Redesigning a minibinder against a Xanthomonadaceae fimbrial protein

The starting design was a 92-residue helical minibinder that lay against a helix of a fimbrial protein from Xanthomonadaceae. All structures and binding outcomes here were computed, not measured.

Target sequence: MFLTASVLIAMSGPADALQWFSGRVTSIEATYMPARIPFRLSEGNTACPIGKALNWANPSVDNNKAIYAALMTSLTTGKRINFVIEDNDVTCTGRFIYLED

Starting binder: DYSYFEFFSKLSKKELEKVKKFFLNYLDKNKKISKRDLDMMASFLAVVFVKDDDLSLKVFKDFRKKLSKINSPNAKLLLSTTERYIKVAEKQ

The binder made contact through its third and fifth helices. From helix 3, Lys35 hydrogen-bonded to the backbone of target Thr77, Leu38 and Ala42 rested on target Thr76, Phe49 sat against target Met33, Lys65 and Tyr68, and Val50 met target Ala66. From helix 5, Thr81 hydrogen-bonded to target Thr76 and, with Arg84, Tyr85 and Val88, covered a largely nonpolar strip formed by target Tyr68, Met72 and Leu75. Every mutation below was in the binder, and "the parent" means the best design at that point.

1. Asp39 to Asn, Phe49 to Tyr and Thr81 to Ile probably impaired binding severely, according to the prediction. The binder took a different pose, with Ile81 against target Thr46, Ala47, Asn88 and Val90, and Tyr49 away from the patch Phe49 had covered. Losing the Thr81 hydroxyl or adding one to the ring may have unsettled the original fit. The starting design remained the parent.

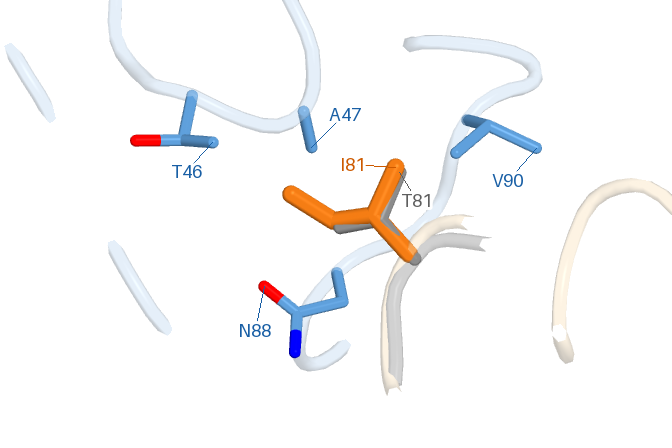
Thr81 to Ile by target Thr46, Ala47, Asn88 and Val90, with the old binder laid onto the new pose (old side chain gray, new orange, target residues blue). In every panel, a dashed line is a polar contact in that particular model; the description keeps to bonds found in a majority of the models.

2. The predicted effect on affinity of Leu38 to Ala, Ala42 to Ser and Leu78 to Tyr was strongly detrimental. The binder could no longer be placed reliably. All three original residues had bordered target Thr76, Leu78 only loosely, so changing their size and polarity may have spoiled the nonpolar surroundings of its methyl group.

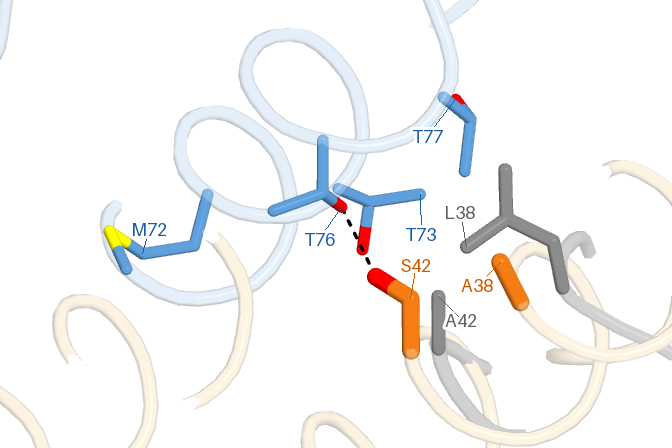
Ala42 to Ser and Leu38 to Ala, with target Met72, Thr73, Thr76 and Thr77.

3. For this binder, Leu77 to Gln, Thr81 to Ala and Arg84 to Met helped predicted binding. Met84 kept the arginine's contacts with target Met72 and Leu75, reached target Ile28, and hydrogen-bonded through its backbone to target Tyr68. A flexible, uncharged chain plausibly suited that greasy patch better. Ala81 still touched target Thr76 but gave up the hydrogen bond to it and the contact with target Met72, while Gln77 bonded to the backbone of target Leu75 and Thr76. The credit could not be divided, and all three entered the new parent.

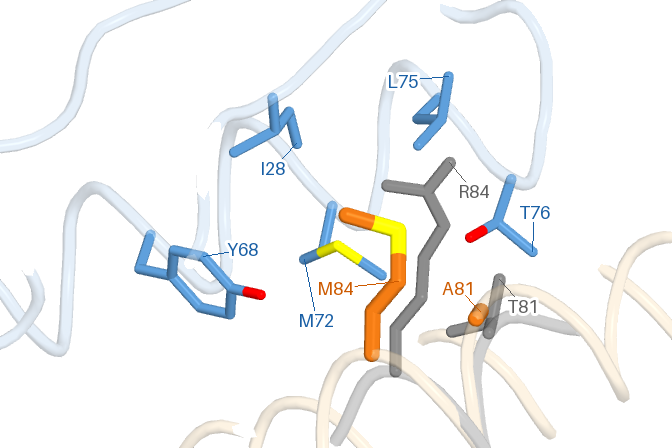
Arg84 to Met and Thr81 to Ala, with target Ile28, Tyr68, Met72, Leu75 and Thr76.

4. With Leu38 to Gln, Ala42 to Leu and Ala46 to Phe, modelled binding trailed far behind the parent's. No dependable pose emerged. Ala42 had sat against target Thr76 and Ala46 near target Ala69 and Thr73, so larger side chains may have held the helices apart.

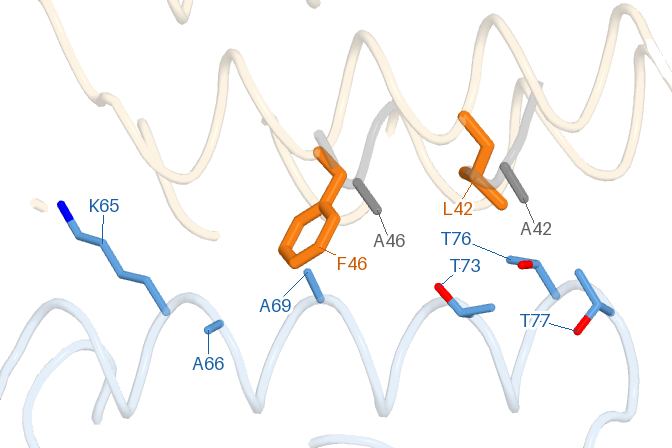
Ala46 to Phe and Ala42 to Leu, with target Ala66, Ala69, Thr73 and Thr76.

5. Ala46 to Arg, Asp52 to Trp and Tyr85 to Lys were predicted to impair binding greatly. The binder's placement became uncertain. The mutations removed Asp52's salt bridge to target Lys65 and the ring that had covered target Tyr68 and Met72, and likely put positive charge beside a mostly nonpolar surface.

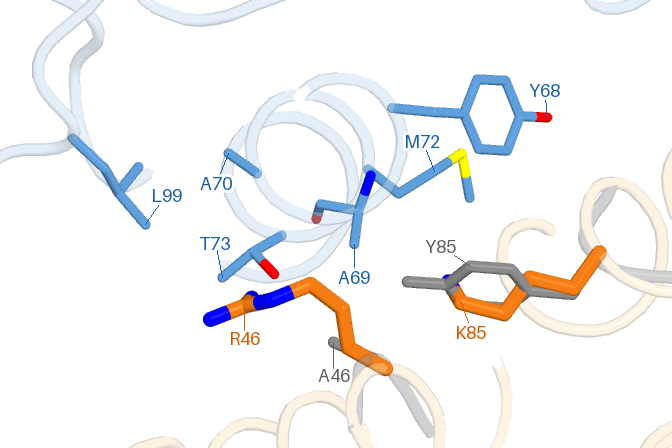
Ala46 to Arg and Tyr85 to Lys, laid onto the parent's pose, with target Tyr68, Ala69, Met72 and Thr73.

6. The computed effect on affinity of Ser43 to Asn, Gln77 to Lys and Gln92 to Leu was beneficial. Where Gln92 had only grazed target Pro34 and Lys65, Leu92 settled against both, presumably favoring the proline ring and the lysine's hydrocarbon stem. Asn43 brushed target Thr73. Lys77 lost the glutamine's hydrogen bonds, which suggested they were dispensable. This design became the parent.

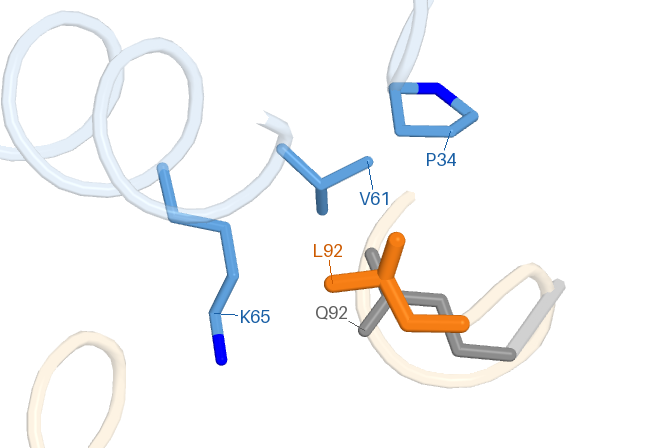
Gln92 to Leu, with target Pro34, Val61 and Lys65.

7. For this binder, Leu38 to Phe, Lys77 to Leu and Leu92 to Gln badly hindered predicted binding. Gln92 loosened the hold on target Pro34 and Lys65, and Leu77 found no lasting partner. Phe38 stayed on target Thr76, but Ala42 and Ala81 came off it and Met84 left target Leu75, as though the larger ring had propped the interface open.

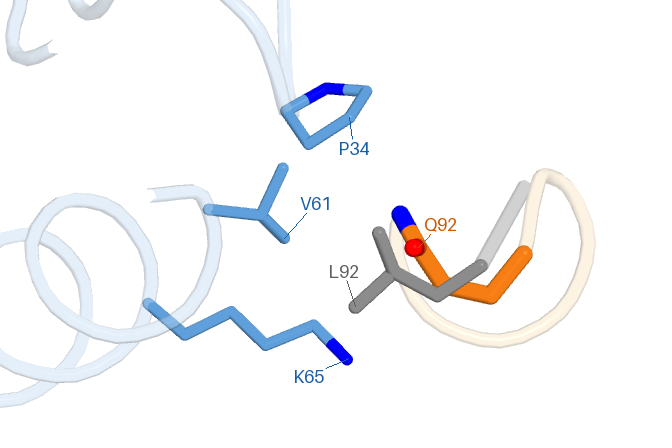
Leu92 to Gln, with target Pro34, Val61 and Lys65.

8. With Phe5 to Tyr, Lys35 to Ala and Ala81 to Arg, expected binding fell far short of the parent's. Arg81 actually added contacts, reaching target Met72 and hydrogen-bonding to target Thr76 and the backbone of target Leu75. However, Ala35 could not keep the bond to target Thr77. That loss, or the cost of partly burying a charge, may have outweighed the gains. Position 5 stayed off the target.

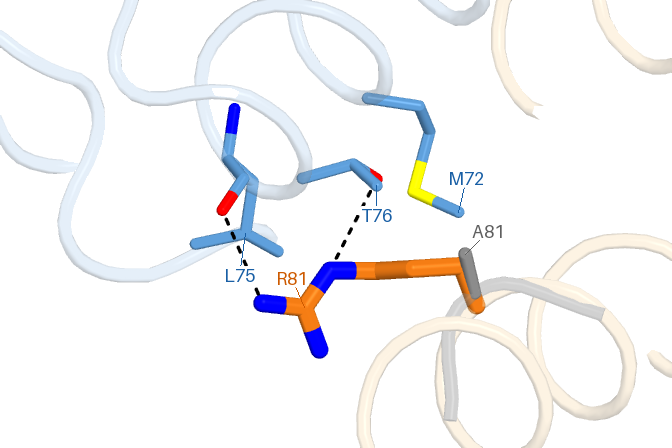
Ala81 to Arg, with target Met72, Leu75 and Thr76.

9. Asp1 to Ser, Ser56 to Ala and Ser80 to Asn probably improved binding, going by the prediction. Ser1 only skimmed target Asp101, as Asp1 had, Asn80 lightly met target Leu75, and Tyr85 gained contact with target Ala69. These small changes explained little. Less repulsion from target Asp101, or alanine's preference for helices at the noncontacting position 56, may have contributed. All three were carried forward.

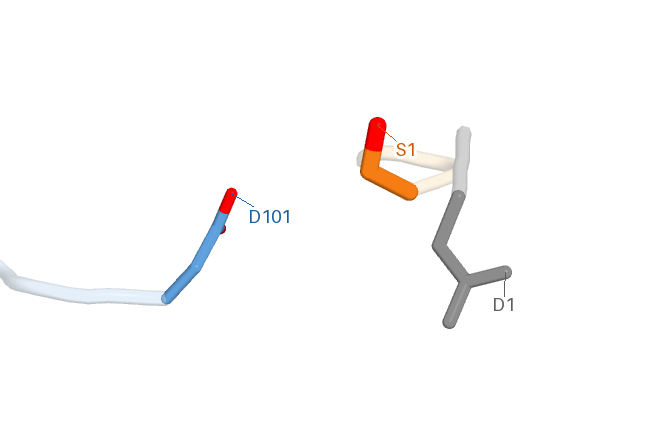
Asp1 to Ser, with target Asp101.

10. The expected effect on affinity of Ser1 to Asn, Asn80 to Met and Val88 to Ile was sharply detrimental. Met80 leaned on target Leu75, and Ile88 added target Ala30 to the valine's contacts. Meanwhile, the hydrogen bonds from Met84 to target Tyr68 and from Lys91 to the backbone of target Ala30 disappeared, and Tyr85 left target Ala69. Extra bulk may have nudged helix 5 out of position.

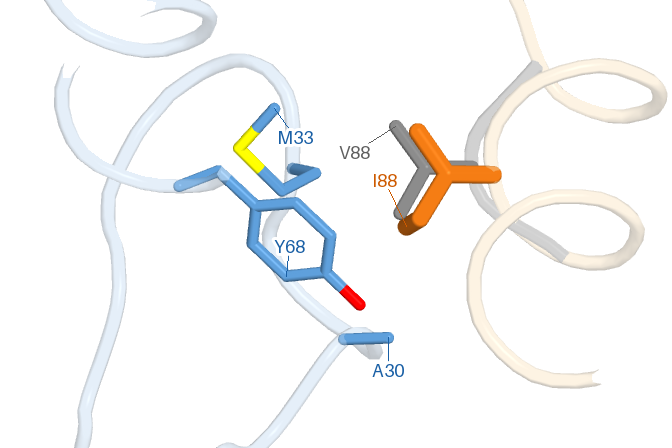
Val88 to Ile, with target Ala30, Met33 and Tyr68.

11. For this binder, Ala42 to Gln, Ala81 to Ile and Lys87 to Met greatly hindered modelled binding. Each gained something locally: Gln42 hydrogen-bonded to target Thr73, Ile81 reached target Met72, and Met87 met target Ala30. Yet Tyr85 lost target Ala69, and Lys91 lost its bond to the backbone of target Met33. The alanines may have allowed a better overall seating.

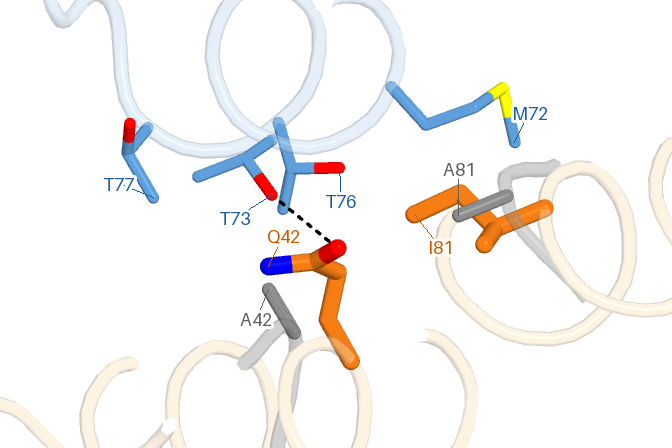
Ala42 to Gln and Ala81 to Ile, with target Met72, Thr73, Thr76 and Thr77.

12. With Ala42 to Leu, Lys87 to Arg and Leu92 to Val, predicted binding trailed the parent's by a wide margin. Leu42 kept touching target Thr76, but Ala81 no longer did. Val92, perhaps too short, lost target Pro34 and Lys65, and neighboring Lys91 lost its bonds to the backbone of target Ala30 and Met33. Gains elsewhere, including a salt bridge from Asp39 to target Lys79, apparently did not compensate.

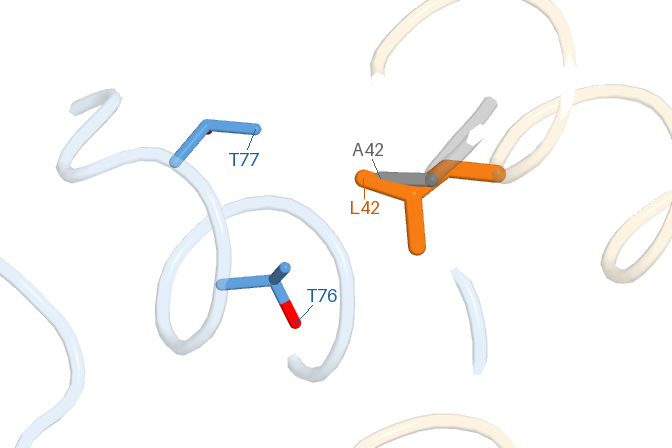
Ala42 to Leu, with target Thr76 and Thr77.

13. Leu78 to Glu, Asn80 to Tyr and Tyr85 to Leu were expected to impair binding heavily. Tyr85 had spanned target Tyr68, Ala69 and Met72, whereas Leu85 reached only the first, suggesting that the broad ring mattered. Tyr80 took up contact with target Leu75 as Met84 lost it, and Glu78 brought a charge near target Thr76 while hardly engaging it.

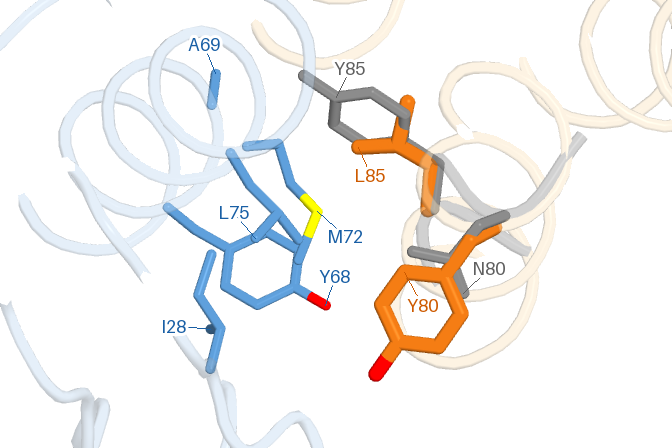
Tyr85 to Leu and Asn80 to Tyr, with target Ile28, Tyr68, Ala69, Met72 and Leu75.

14. The modelled effect on affinity of Phe49 to Ile, Asn80 to Phe and Lys87 to Thr was highly detrimental. There was no trustworthy pose to inspect. Of the replaced residues, only Phe49 had made firm contact, and a branched isoleucine may have been a poor substitute for its flat ring against target Lys65 and Tyr68.

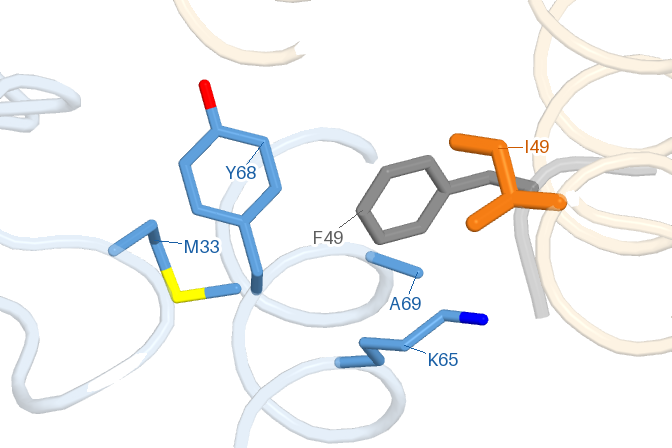
Phe49 to Ile, laid onto the parent's pose, with target Met33, Lys65, Tyr68 and Ala69.

15. For this binder, Asn25 to Asp, Tyr26 to Phe and Met40 to Arg were predicted to be roughly binding-neutral. None of these positions held a lasting target contact before or after, which was presumably why even charge changes were tolerated. The parent was kept.

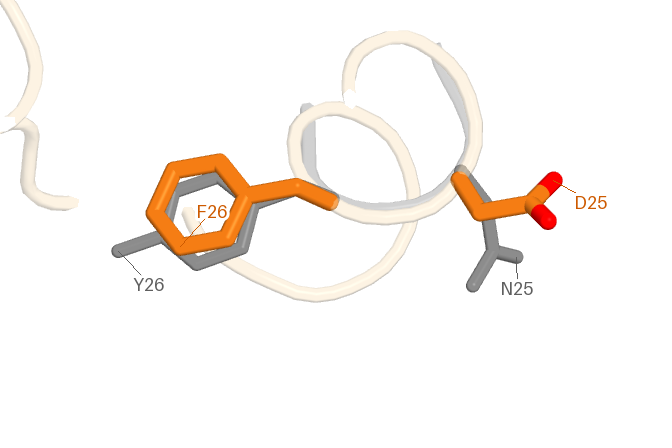
Asn25 to Asp and Tyr26 to Phe, with no target residue near enough to draw.

16. With Asn43 to His, Phe49 to Trp and Tyr85 to Ile, computed binding lagged far behind the parent's. His43 met target Thr73 and Lys79. Trp49 kept target Lys65, adding a hydrogen bond from its own backbone, but traded target Tyr68 for Ala69. Ile85 only grazed target Tyr68, and Met84 lost target Leu75. Poorer coverage of the target tyrosine was a plausible cause.

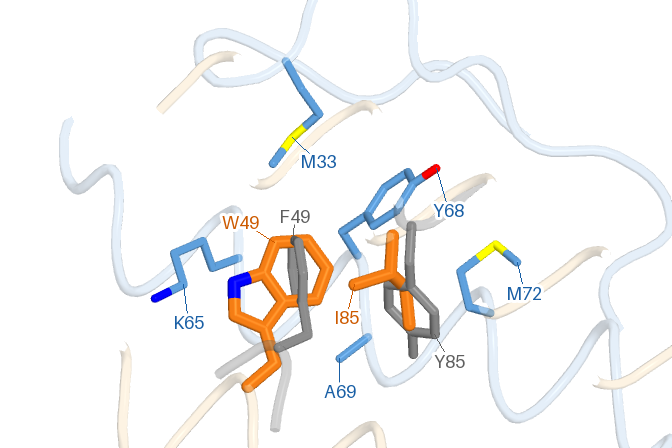
Phe49 to Trp and Tyr85 to Ile, with target Met33, Lys65, Tyr68, Ala69 and Met72.

17. Phe49 to Ala, Asp53 to Leu and Lys91 to Arg probably impaired binding a great deal, as modelled. Ala49 lost the ring's contacts, and Leu53 replaced a salt bridge to target Lys65 with simple packing. Lys91 had hydrogen-bonded to the backbone of target Ala30, Thr31 and Met33, while Arg91 kept only the bond to Ala30 and rested against Thr31. Lysine's compact tip may have fitted that loop better.

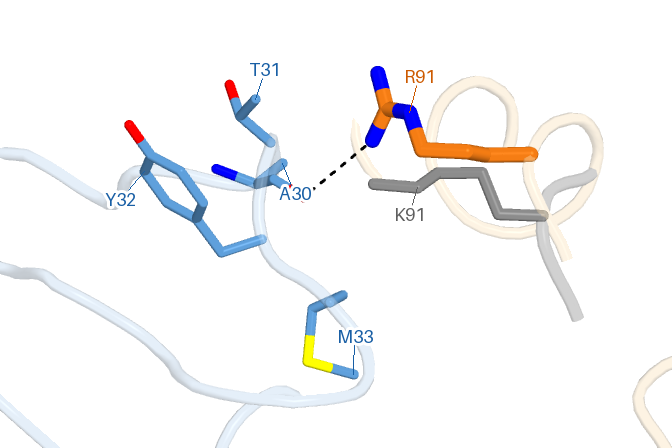
Lys91 to Arg, with target Ala30, Thr31, Tyr32 and Met33.

18. The predicted effect on affinity of Leu38 to Met, Asp39 to Ser and Ala81 to Lys was severely detrimental. The complex could not be modelled with confidence. Leu38 and Asp39 had made only glancing contacts in the parent, but Ala81 had sat directly on target Thr76, where a long, charged chain was likely hard to accommodate.

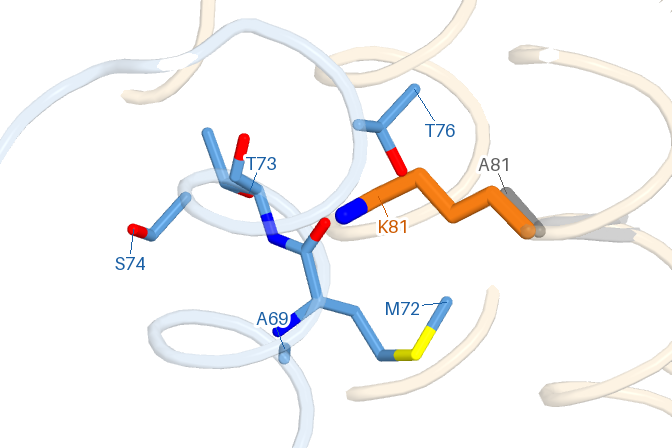
Ala81 to Lys, laid onto the parent's pose, with target Met72, Thr73 and Thr76.

The best design overall was design 9, with a confidently modelled interface and far better predicted binding than the start. It carried Asp1 to Ser, Ser43 to Asn, Ser56 to Ala, Leu77 to Lys, Ser80 to Asn, Thr81 to Ala, Arg84 to Met and Gln92 to Leu.

Final binder: SYSYFEFFSKLSKKELEKVKKFFLNYLDKNKKISKRDLDMMANFLAVVFVKDDDLALKVFKDFRKKLSKINSPNAKKLLNATEMYIKVAEKL

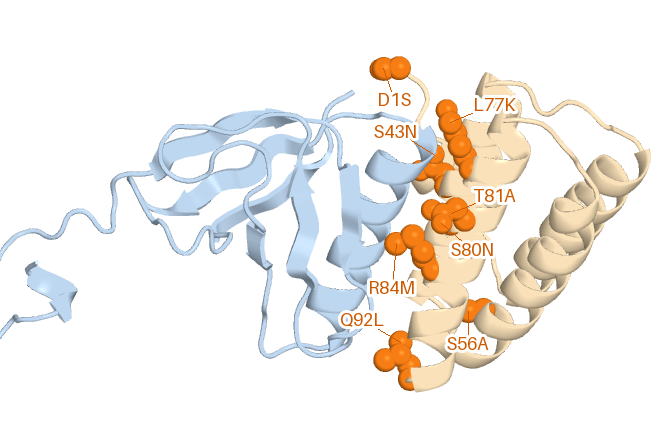
The whole final complex, with the target pale blue, the binder pale orange and side chains that differ from the start as orange spheres.

Because the mutations came in groups, preferences at single positions remain inferences. The predictions favored nonpolar cover for the target helix around Tyr68, Met72 and Leu75, supplied by the binder's aromatic Phe49 and Tyr85, flexible Met84 and compact Val88, with Leu92 extending it to target Pro34 and Lys65. Opposite target Thr76, they favored alanine at binder positions 42 and 81. Polar anchors lay around the edge: Lys35 to the backbone of target Thr77, Asp53 to target Lys65, and Lys91 to the backbone of the target loop from Ala30 to Met33.

The predictions went against designs that enlarged the binder's alanines at 42, 46 or 81, replaced Phe49, Tyr85 or Leu92, or put a bulky hydrophobic residue at 80. New local contacts often came with losses elsewhere, so what they favored was a binder that stayed seated along the whole site, with small residues where the helices met closely.